A minibinder against the bacterial SUF system NifU family Fe-S cluster assembly protein

Target sequence: MDLDALYQDIILDHYKHPRNYGPIASEEVLMDEENPLCGDHIRLTAAVKDGVVQSVRFDGKGCAISMASSSMMTESVIDKPIEEARGVIRSFLASMRGDHPMDPEQAGDLIALEGVKKYPLRIKCATLGWHAIETALQKIAPHQ

Starting binder sequence: QEPFTLEELENIAELFLDFVDYELYKEVFGPEGNESEAYRLAKEEMVRRLREAERQGVELTPEVLRRIAREVLEKIRNQ

Computed backbone of the complex, before any changes:
Amino acid sequence: MDLDALYQDIILDHYKHPRNYGPIASEEVLMDEENPLCGDHIRLTAAVKDGVVQSVRFDGKGCAISMASSSMMTESVIDKPIEEARGVIRSFLASMRGDHPMDPEQAGDLIALEGVKKYPLRIKCATLGWHAIETALQKIAPHQ
Amino acid sequence: QEPFTLEELENIAELFLDFVDYELYKEVFGPEGNESEAYRLAKEEMVRRLREAERQGVELTPEVLRRIAREVLEKIRNQ
């Protein structure tokens, strides 16, 4: 299986079976983000307990890239100490800016998004949910 | 088992048209990429073929999706 086919399969799986996806009551929404370029719309809620990201849930709709990336984001940050989660988020966003390649040993399914970098118009799709969780964590537990 | 919505088919089409063959993508869509008229036409054609495959009971496996995406790219290229 070539790398492009593997990436498509991973992204398709997360699109069809998004982790931590489901309806969020309006009063629970922490972030409501849109990407006007591709029409993606993501709403997000999260909880931190005892310094650990306890839960992240999202709903909404969007292209396969934005939905799959948000699904992968939830798995990347849940159950982590909040500062570790922030590090993961910063590293992903920096990589999508072109600052470094992803580390294949640490990326897991995120490696499928390495291929998105070849499509500059899709980078905002891949980062929408990550910007949302970055802001949500700042609201819940502001960095001192 | 349940048919995909139109929106889901469009999103799946985009995923496969973008990623099935990067060199063919560049050749067919040029520097405008997914903003090009050729991309709009390719997406419409792929959705049409995906809807037809569903009507015929064909499962939209990744292998079927890649095959259809490549066929669509080739069709647009030859126009």
């Amino acid at each position: 299986m070539d790398l492009d086919a593997l990436y498509q399969d991973i992204i398709l799986d997360h699109y069809k079976h998004p982790r931590n996806y489901g309806p969020i009551a309006s009063e629970e929404v922490l972030m409501d983000e849109e990407n006007p370029l591709c029409g993606d719309h993501i709403r997000l809620t999260a909880a931190v307990k005892d310094g650990v990201v306890q839960s992240v849930r999202f709903d909404g709709k969007g292209c396969a890239i934005s939905m799959a990336s948000s699904s992968m984001m939830t798995e990347s940050v849940i159950d982590k100490p909040i500062e570790e989660a922030r590090g993961v988020i910063r590293s992903f966003l920096a990589s999508m800016r072109g600052d470094h390649p992803m580390d294949p040993e640490q990326a897991g399914d995120l490696i499928a998004l390495e291929g998105v970098k070849k499509y500059p118009l899709r980078i905002k799709c891949a980062t929408l949910g990550w910007h949302a969780i970055e802001t949500a964590l700042q609201k819940i537990a502001p960095h001192q | 088992q349940e048919p995909f919505t139109l929106e889901e088919l469009e999103n799946i089409a985009e995923l496969f048209l973008d990623f099935v063959d990067y060199e063919l993508y560049k050749e067919v869509f040029g520097p405008e990429g997914n903003e090009s008229e050729a991309y709009r036409l390719a997406k419409e054609e792929m959705v049409r073929r995906l809807r037809e495959a569903e009507r015929q009971g064909v499962e939209l496996t990744p292998e079927v999706l890649r095959r259809i995406a490549r066929e669509v790219l080739e069709k647009i290229r030859n126009q």

Nothing here was measured experimentally; the structures and the effects on binding are all computational predictions.

The first mutant, N34M in a binder loop, gave a predicted gain over the starting design. The asparagine had only grazed target L121 and R122, whereas methionine packed against both. A longer, nonpolar side chain probably suited the leucine and the aliphatic stem of the arginine better than a short amide did. This mutant became the reference.

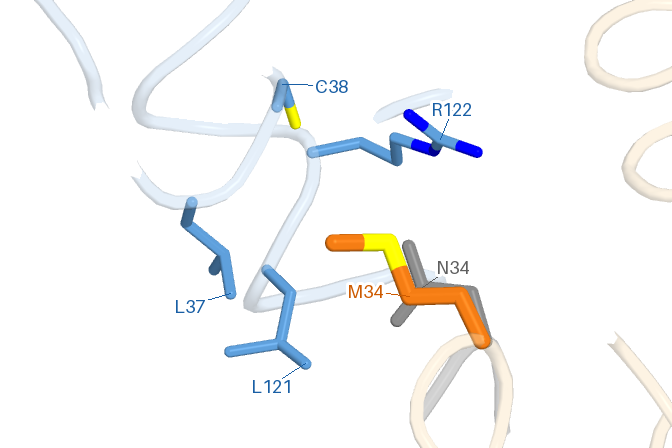
Binder N34M beside target L37, C38, L121 and R122, with the old side chain in gray, the new one in orange and the target's residues in blue. These views use one predicted model apiece and draw its polar contacts as dashes; the discussion ignores those that don't recur across predictions.

N11G and E14F, both in the binder's first helix, were together predicted to be severely damaging. In the reference, N11 hydrogen-bonded to target Y15 and the backbone of G62 while resting against Y15 and C63, and binder E14 formed a salt bridge with target R122. The mutant could not be placed reliably on the target, so its contacts were unknown. Neither new side chain could supply those polar interactions, and glycine may also have loosened the helix, but the two effects could not be separated.

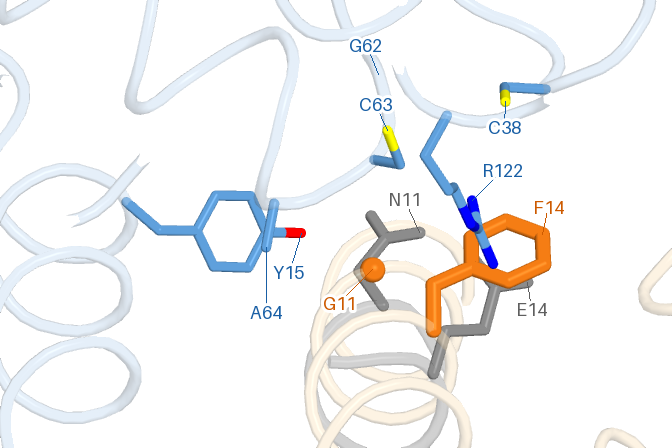
Binder N11G and E14F with target Y15, C38, G62, C63, A64 and R122.

The mutant carrying F4Y and N11Y underperformed the reference in silico by a wide margin. At binder loop position 4, tyrosine lay against target K16 just as phenylalanine had. Y11 touched target G62 and C63 but made neither of the asparagine's hydrogen bonds, and binder I12 lost its contact with target L12. Position 11 was the likelier cause, with a bulky ring replacing a compact hydrogen-bonding group.

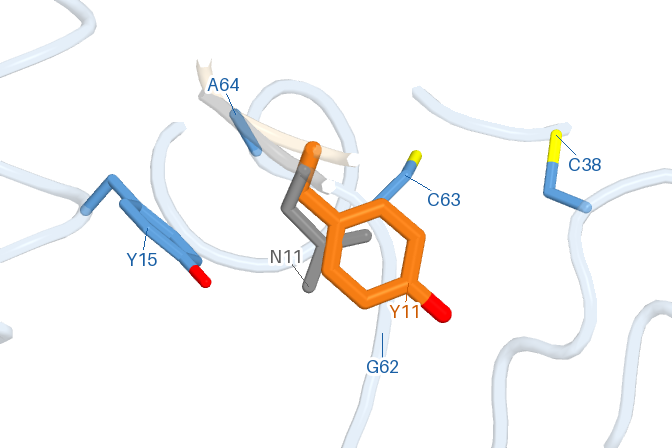
Binder N11Y with target Y15, C38, G62, C63 and A64.

E44A, in the third helix, was predicted to be harmless, leaving the design about where it stood. Neither glutamate nor alanine made a lasting contact with the target, which fitted the neutral result. Binder M34 picked up a contact with target C38 without evident benefit, and the change was not kept.

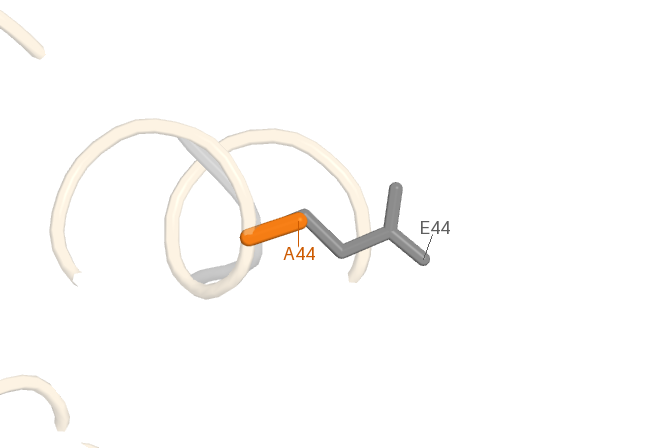
Binder E44A, with no target residue near enough to be drawn.

Combining E7D with I12L in the first helix produced a predicted loss. E7 had formed a salt bridge with target K61, which aspartate, one methylene shorter, did not maintain. I12 had lain against both target L12 and Y15, while leucine kept only Y15, although binder P62 now reached target L12. Either the missing charge pair or the altered packing could have been responsible.

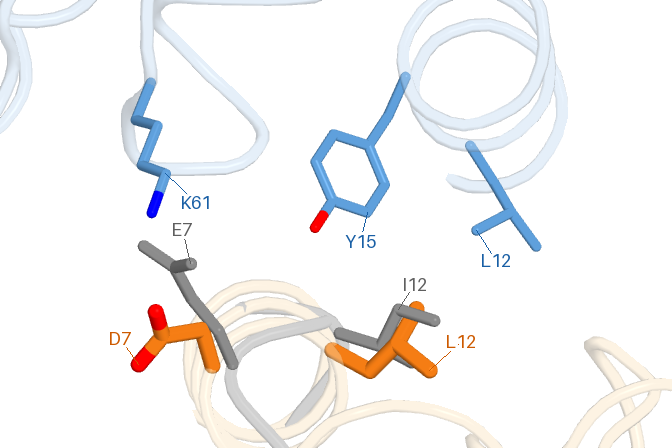
Binder I12L and E7D with target L12, Y15 and K61.

The next mutant, E35L with I76M, outperformed the reference in silico. Loop residue 35 sat against target L121 before and after, but leucine offered that nonpolar side chain a hydrocarbon partner in place of a charged one. Position 76, in the fourth helix, had no persistent target contact in either form. Target Q8 also gained a backbone hydrogen bond with binder F19 and a hydrogen bond with binder R66. E35L was the more plausible contributor, though it was not tested alone, and both changes joined N34M in the new reference.

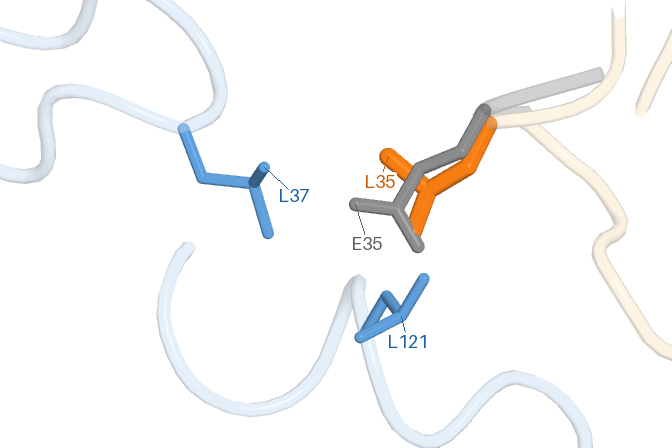
Binder E35L with target L37 and L121.

A large predicted loss followed from N11D and L35S. Aspartate preserved the hydrogen bond and packing with target Y15 but gave up the bond to the G62 backbone and the contact with C63. Asparagine can donate hydrogen bonds and a carboxylate cannot, which may have mattered here. Meanwhile, serine at binder position 35 only brushed target L37 and L121, so the pair had disturbed both a polar site and a nonpolar one.

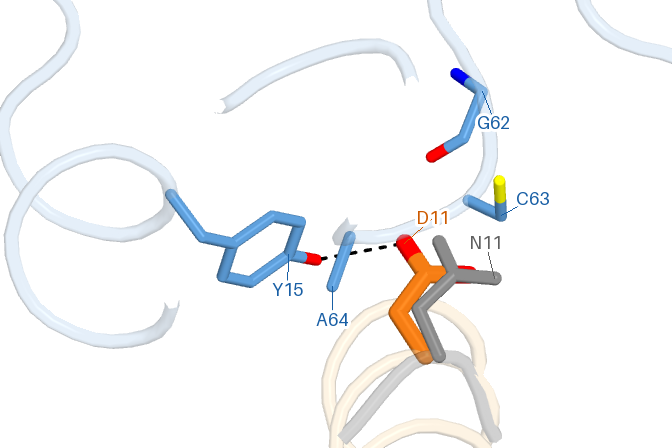
Binder N11D with target Y15, G62, C63 and A64.

L15A together with L35V was predicted to be very harmful. From the first helix, L15 had nestled against target I11, L12 and A64, while binder L35 covered target L121. No dependable bound arrangement emerged for the mutant. Alanine would be expected to leave much of the first patch uncovered, although the shorter valine may have added to the loss.

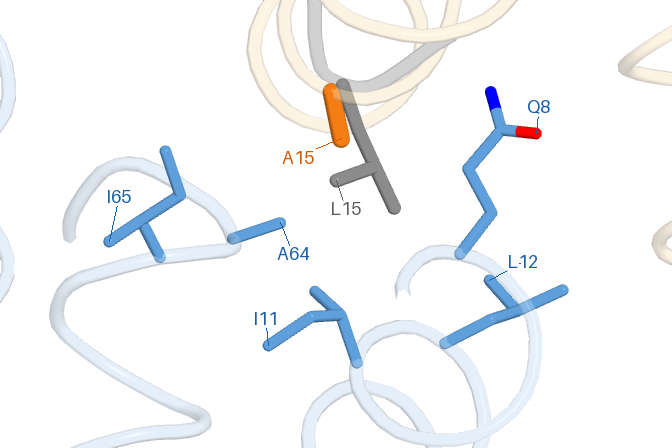
Binder L15A with target Q8, I11, L12, A64 and I65.

With Y22L in the second helix and L65V in the fourth, the design greatly underperformed in silico. Leucine still met target K118 and Y119, as the tyrosine had, and valine lost only the glancing contact between binder L65 and target L12. Elsewhere, binder I12 came away from target Y15, and the backbone hydrogen bond between binder F19 and target Q8 disappeared. The direct contacts hardly explained so large an effect; the binder may have shifted as a whole.

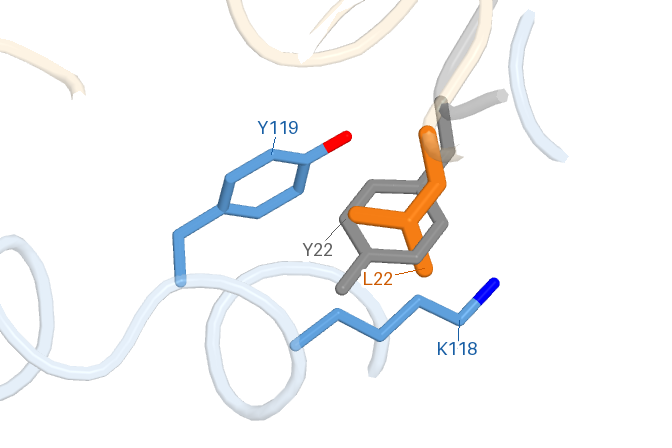
Binder Y22L with target K118 and Y119.

F19Y and Y22M were jointly predicted to be strongly damaging. F19, in the first helix, had packed against target Q8, I65, V116 and Y119. Tyrosine reached target Y7 and I11 and hydrogen-bonded to the V116 backbone, but left I65, and target Q8 lost its hydrogen bonds with binder residues 19 and 66. Binder M22 retained target K118 and Y119. The new hydrogen bond apparently did not make up for some combination of an awkward hydroxyl at 19 and a missing ring at 22.

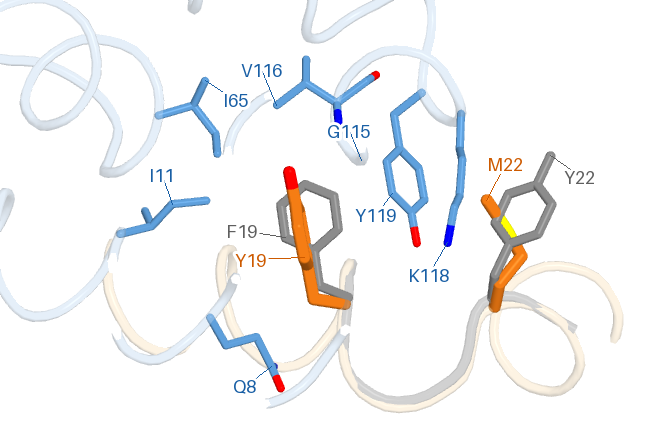
Binder F19Y and Y22M with target Q8, I11, I65, G115, V116, K118 and Y119.

Pairing L15V with Y22F brought a steep predicted loss. Of the leucine's three target partners, valine held I11 and let go of L12 and A64. Binder F19 gained target I11, and binder N11 lost target C63. Since F22 kept the tyrosine's contacts with target K118 and Y119, the short reach of valine was the readier explanation, though a role for the missing hydroxyl was not excluded.

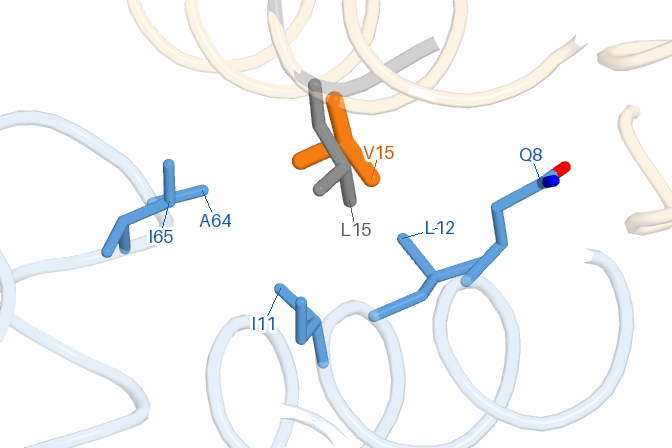
Binder L15V with target Q8, I11, L12, A64 and I65.

The L15Y and R66K mutant fell far below the reference in silico. Binder Y15 kept target I11 but exchanged L12 and A64 for Q8 and I65. Binder F19 lost its hold on target Q8, as though the larger ring had displaced it. In the fourth helix, R66 had hydrogen-bonded to target Q8 and the A5 backbone and paired with D9; lysine replaced all this with a salt bridge to target D2. Both the altered fit and the loss of the guanidinium network may have counted.

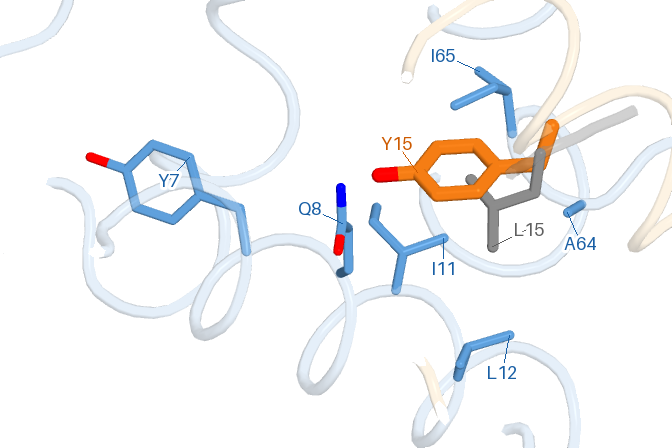
Binder L15Y with target Y7, Q8, I11, L12, A64 and I65.

F4L with Y22A was predicted to be harmful. Leucine did not sustain the phenylalanine's contact with target K16, and alanine scarcely reached target K118 and Y119. The hydrogen bonds from binder F19 and R66 to target Q8 went too. Less covered surface was a reasonable explanation. Still, this loss was milder than those of the other mutants at position 22, hinting that their accompanying changes had mattered considerably.

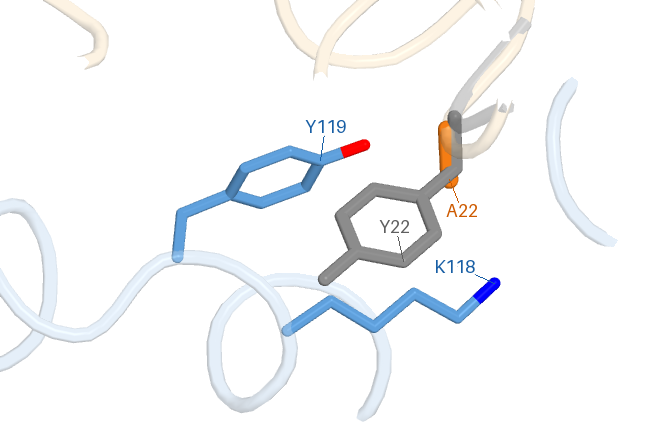
Binder Y22A with target K118 and Y119.

For L15I combined with F19Y, the prediction was a large loss. Isoleucine kept target I11, L12 and A64 and added Q8. Binder Y19 again bonded to the target V116 backbone and left I65, now touching Y7, I11 and G115 as well as Q8 and Y119, and binder Y22 gained a bond to the target K118 backbone. These contacts did not account for the result. Burying a hydroxyl, or placing a beta-branched residue in the helix, may have carried a cost.

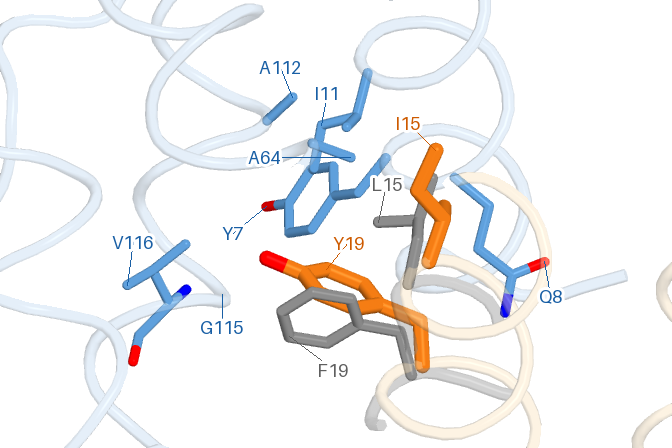
Binder F19Y and L15I with target Y7, Q8, I11, A64, A112, G115 and V116.

E7D and E8Q, neighbours in the first helix, were predicted to be tolerated, with no clear difference from the reference, and were not carried forward. Aspartate again gave up the salt bridge to target K61, while glutamine settled against target Y15, which binder E8 had only skimmed. Unless that new packing compensated, the salt bridge was dispensable, which pointed to I12L in the earlier loss involving E7D.

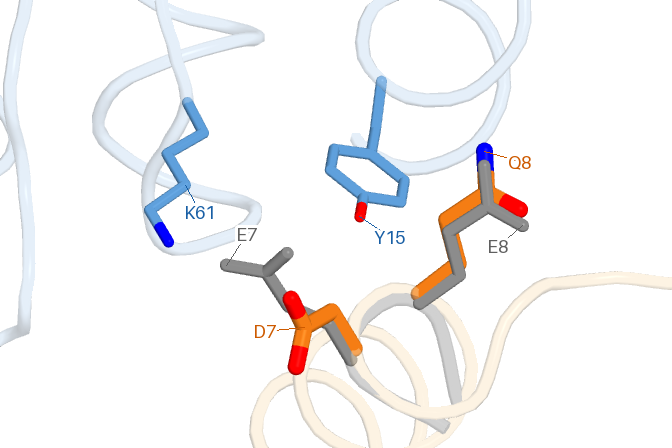
Binder E7D and E8Q with target Y15 and K61.

The combination of F19L and L65F was predicted to be advantageous. L19 kept the backbone hydrogen bond with target Q8 and the packing on Q8 and Y119, though it no longer reached I65 or V116. Binder F65 lay properly against target L12, which leucine had hardly touched, and binder N11 lost its contact with target C63. Fuller coverage of target L12 may have driven the gain, but neither change was isolated. Both were kept.

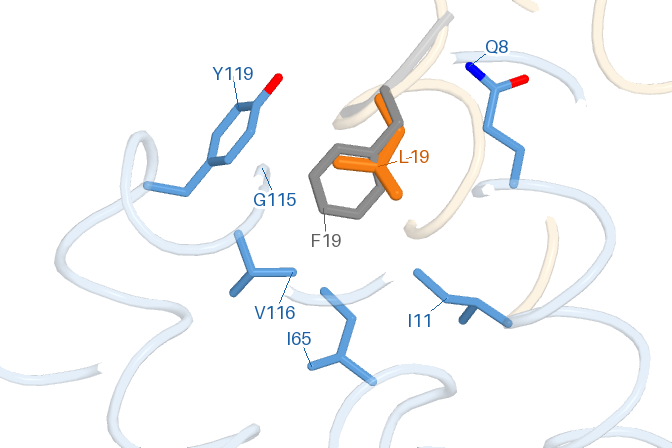
Binder F19L with target Q8, I11, I65, G115, V116 and Y119.

That mutant was the best design overall. It carried F19L, N34M, E35L, L65F and I76M, far outperformed the starting design in silico, and had a confidently predicted interface.

Final binder sequence: QEPFTLEELENIAELFLDLVDYELYKEVFGPEGMLSEAYRLAKEEMVRRLREAERQGVELTPEVFRRIAREVLEKMRNQ

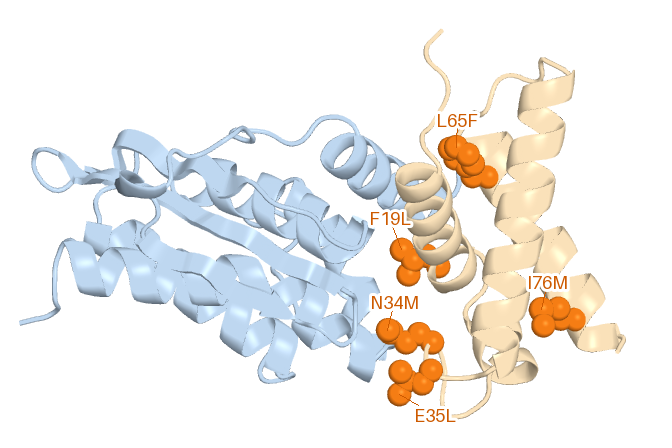
The whole final complex, with the target in pale blue, the binder in pale orange and the side chains that differ from the start as orange spheres.

Against this target, the predictions favored a closely fitted nonpolar core: binder L15 on target I11, L12 and A64, with binder I12, F16 and F65 gathered around target L12. Leucine or phenylalanine served at binder position 19, and tyrosine remained at 22 against target K118 and Y119. They also favored nonpolar loop residues, M34 and L35, over the target patch around L37, C38 and L121. Of the retained changes, only N34M was shown to be helpful in silico on its own.

Among polar residues, the favored designs kept binder N11 for target Y15 and G62, and binder R66 for target A5, Q8 and D9. Binder E14, D18 and Y39 engaged target R122, although their separate contributions were untested, while E44 and probably E7 allowed more freedom. The predictions argued against replacing N11, shrinking, enlarging or reshaping L15, putting tyrosine at 19, or trading away Y22, with the caution that each of these warnings came from mutants carrying two changes.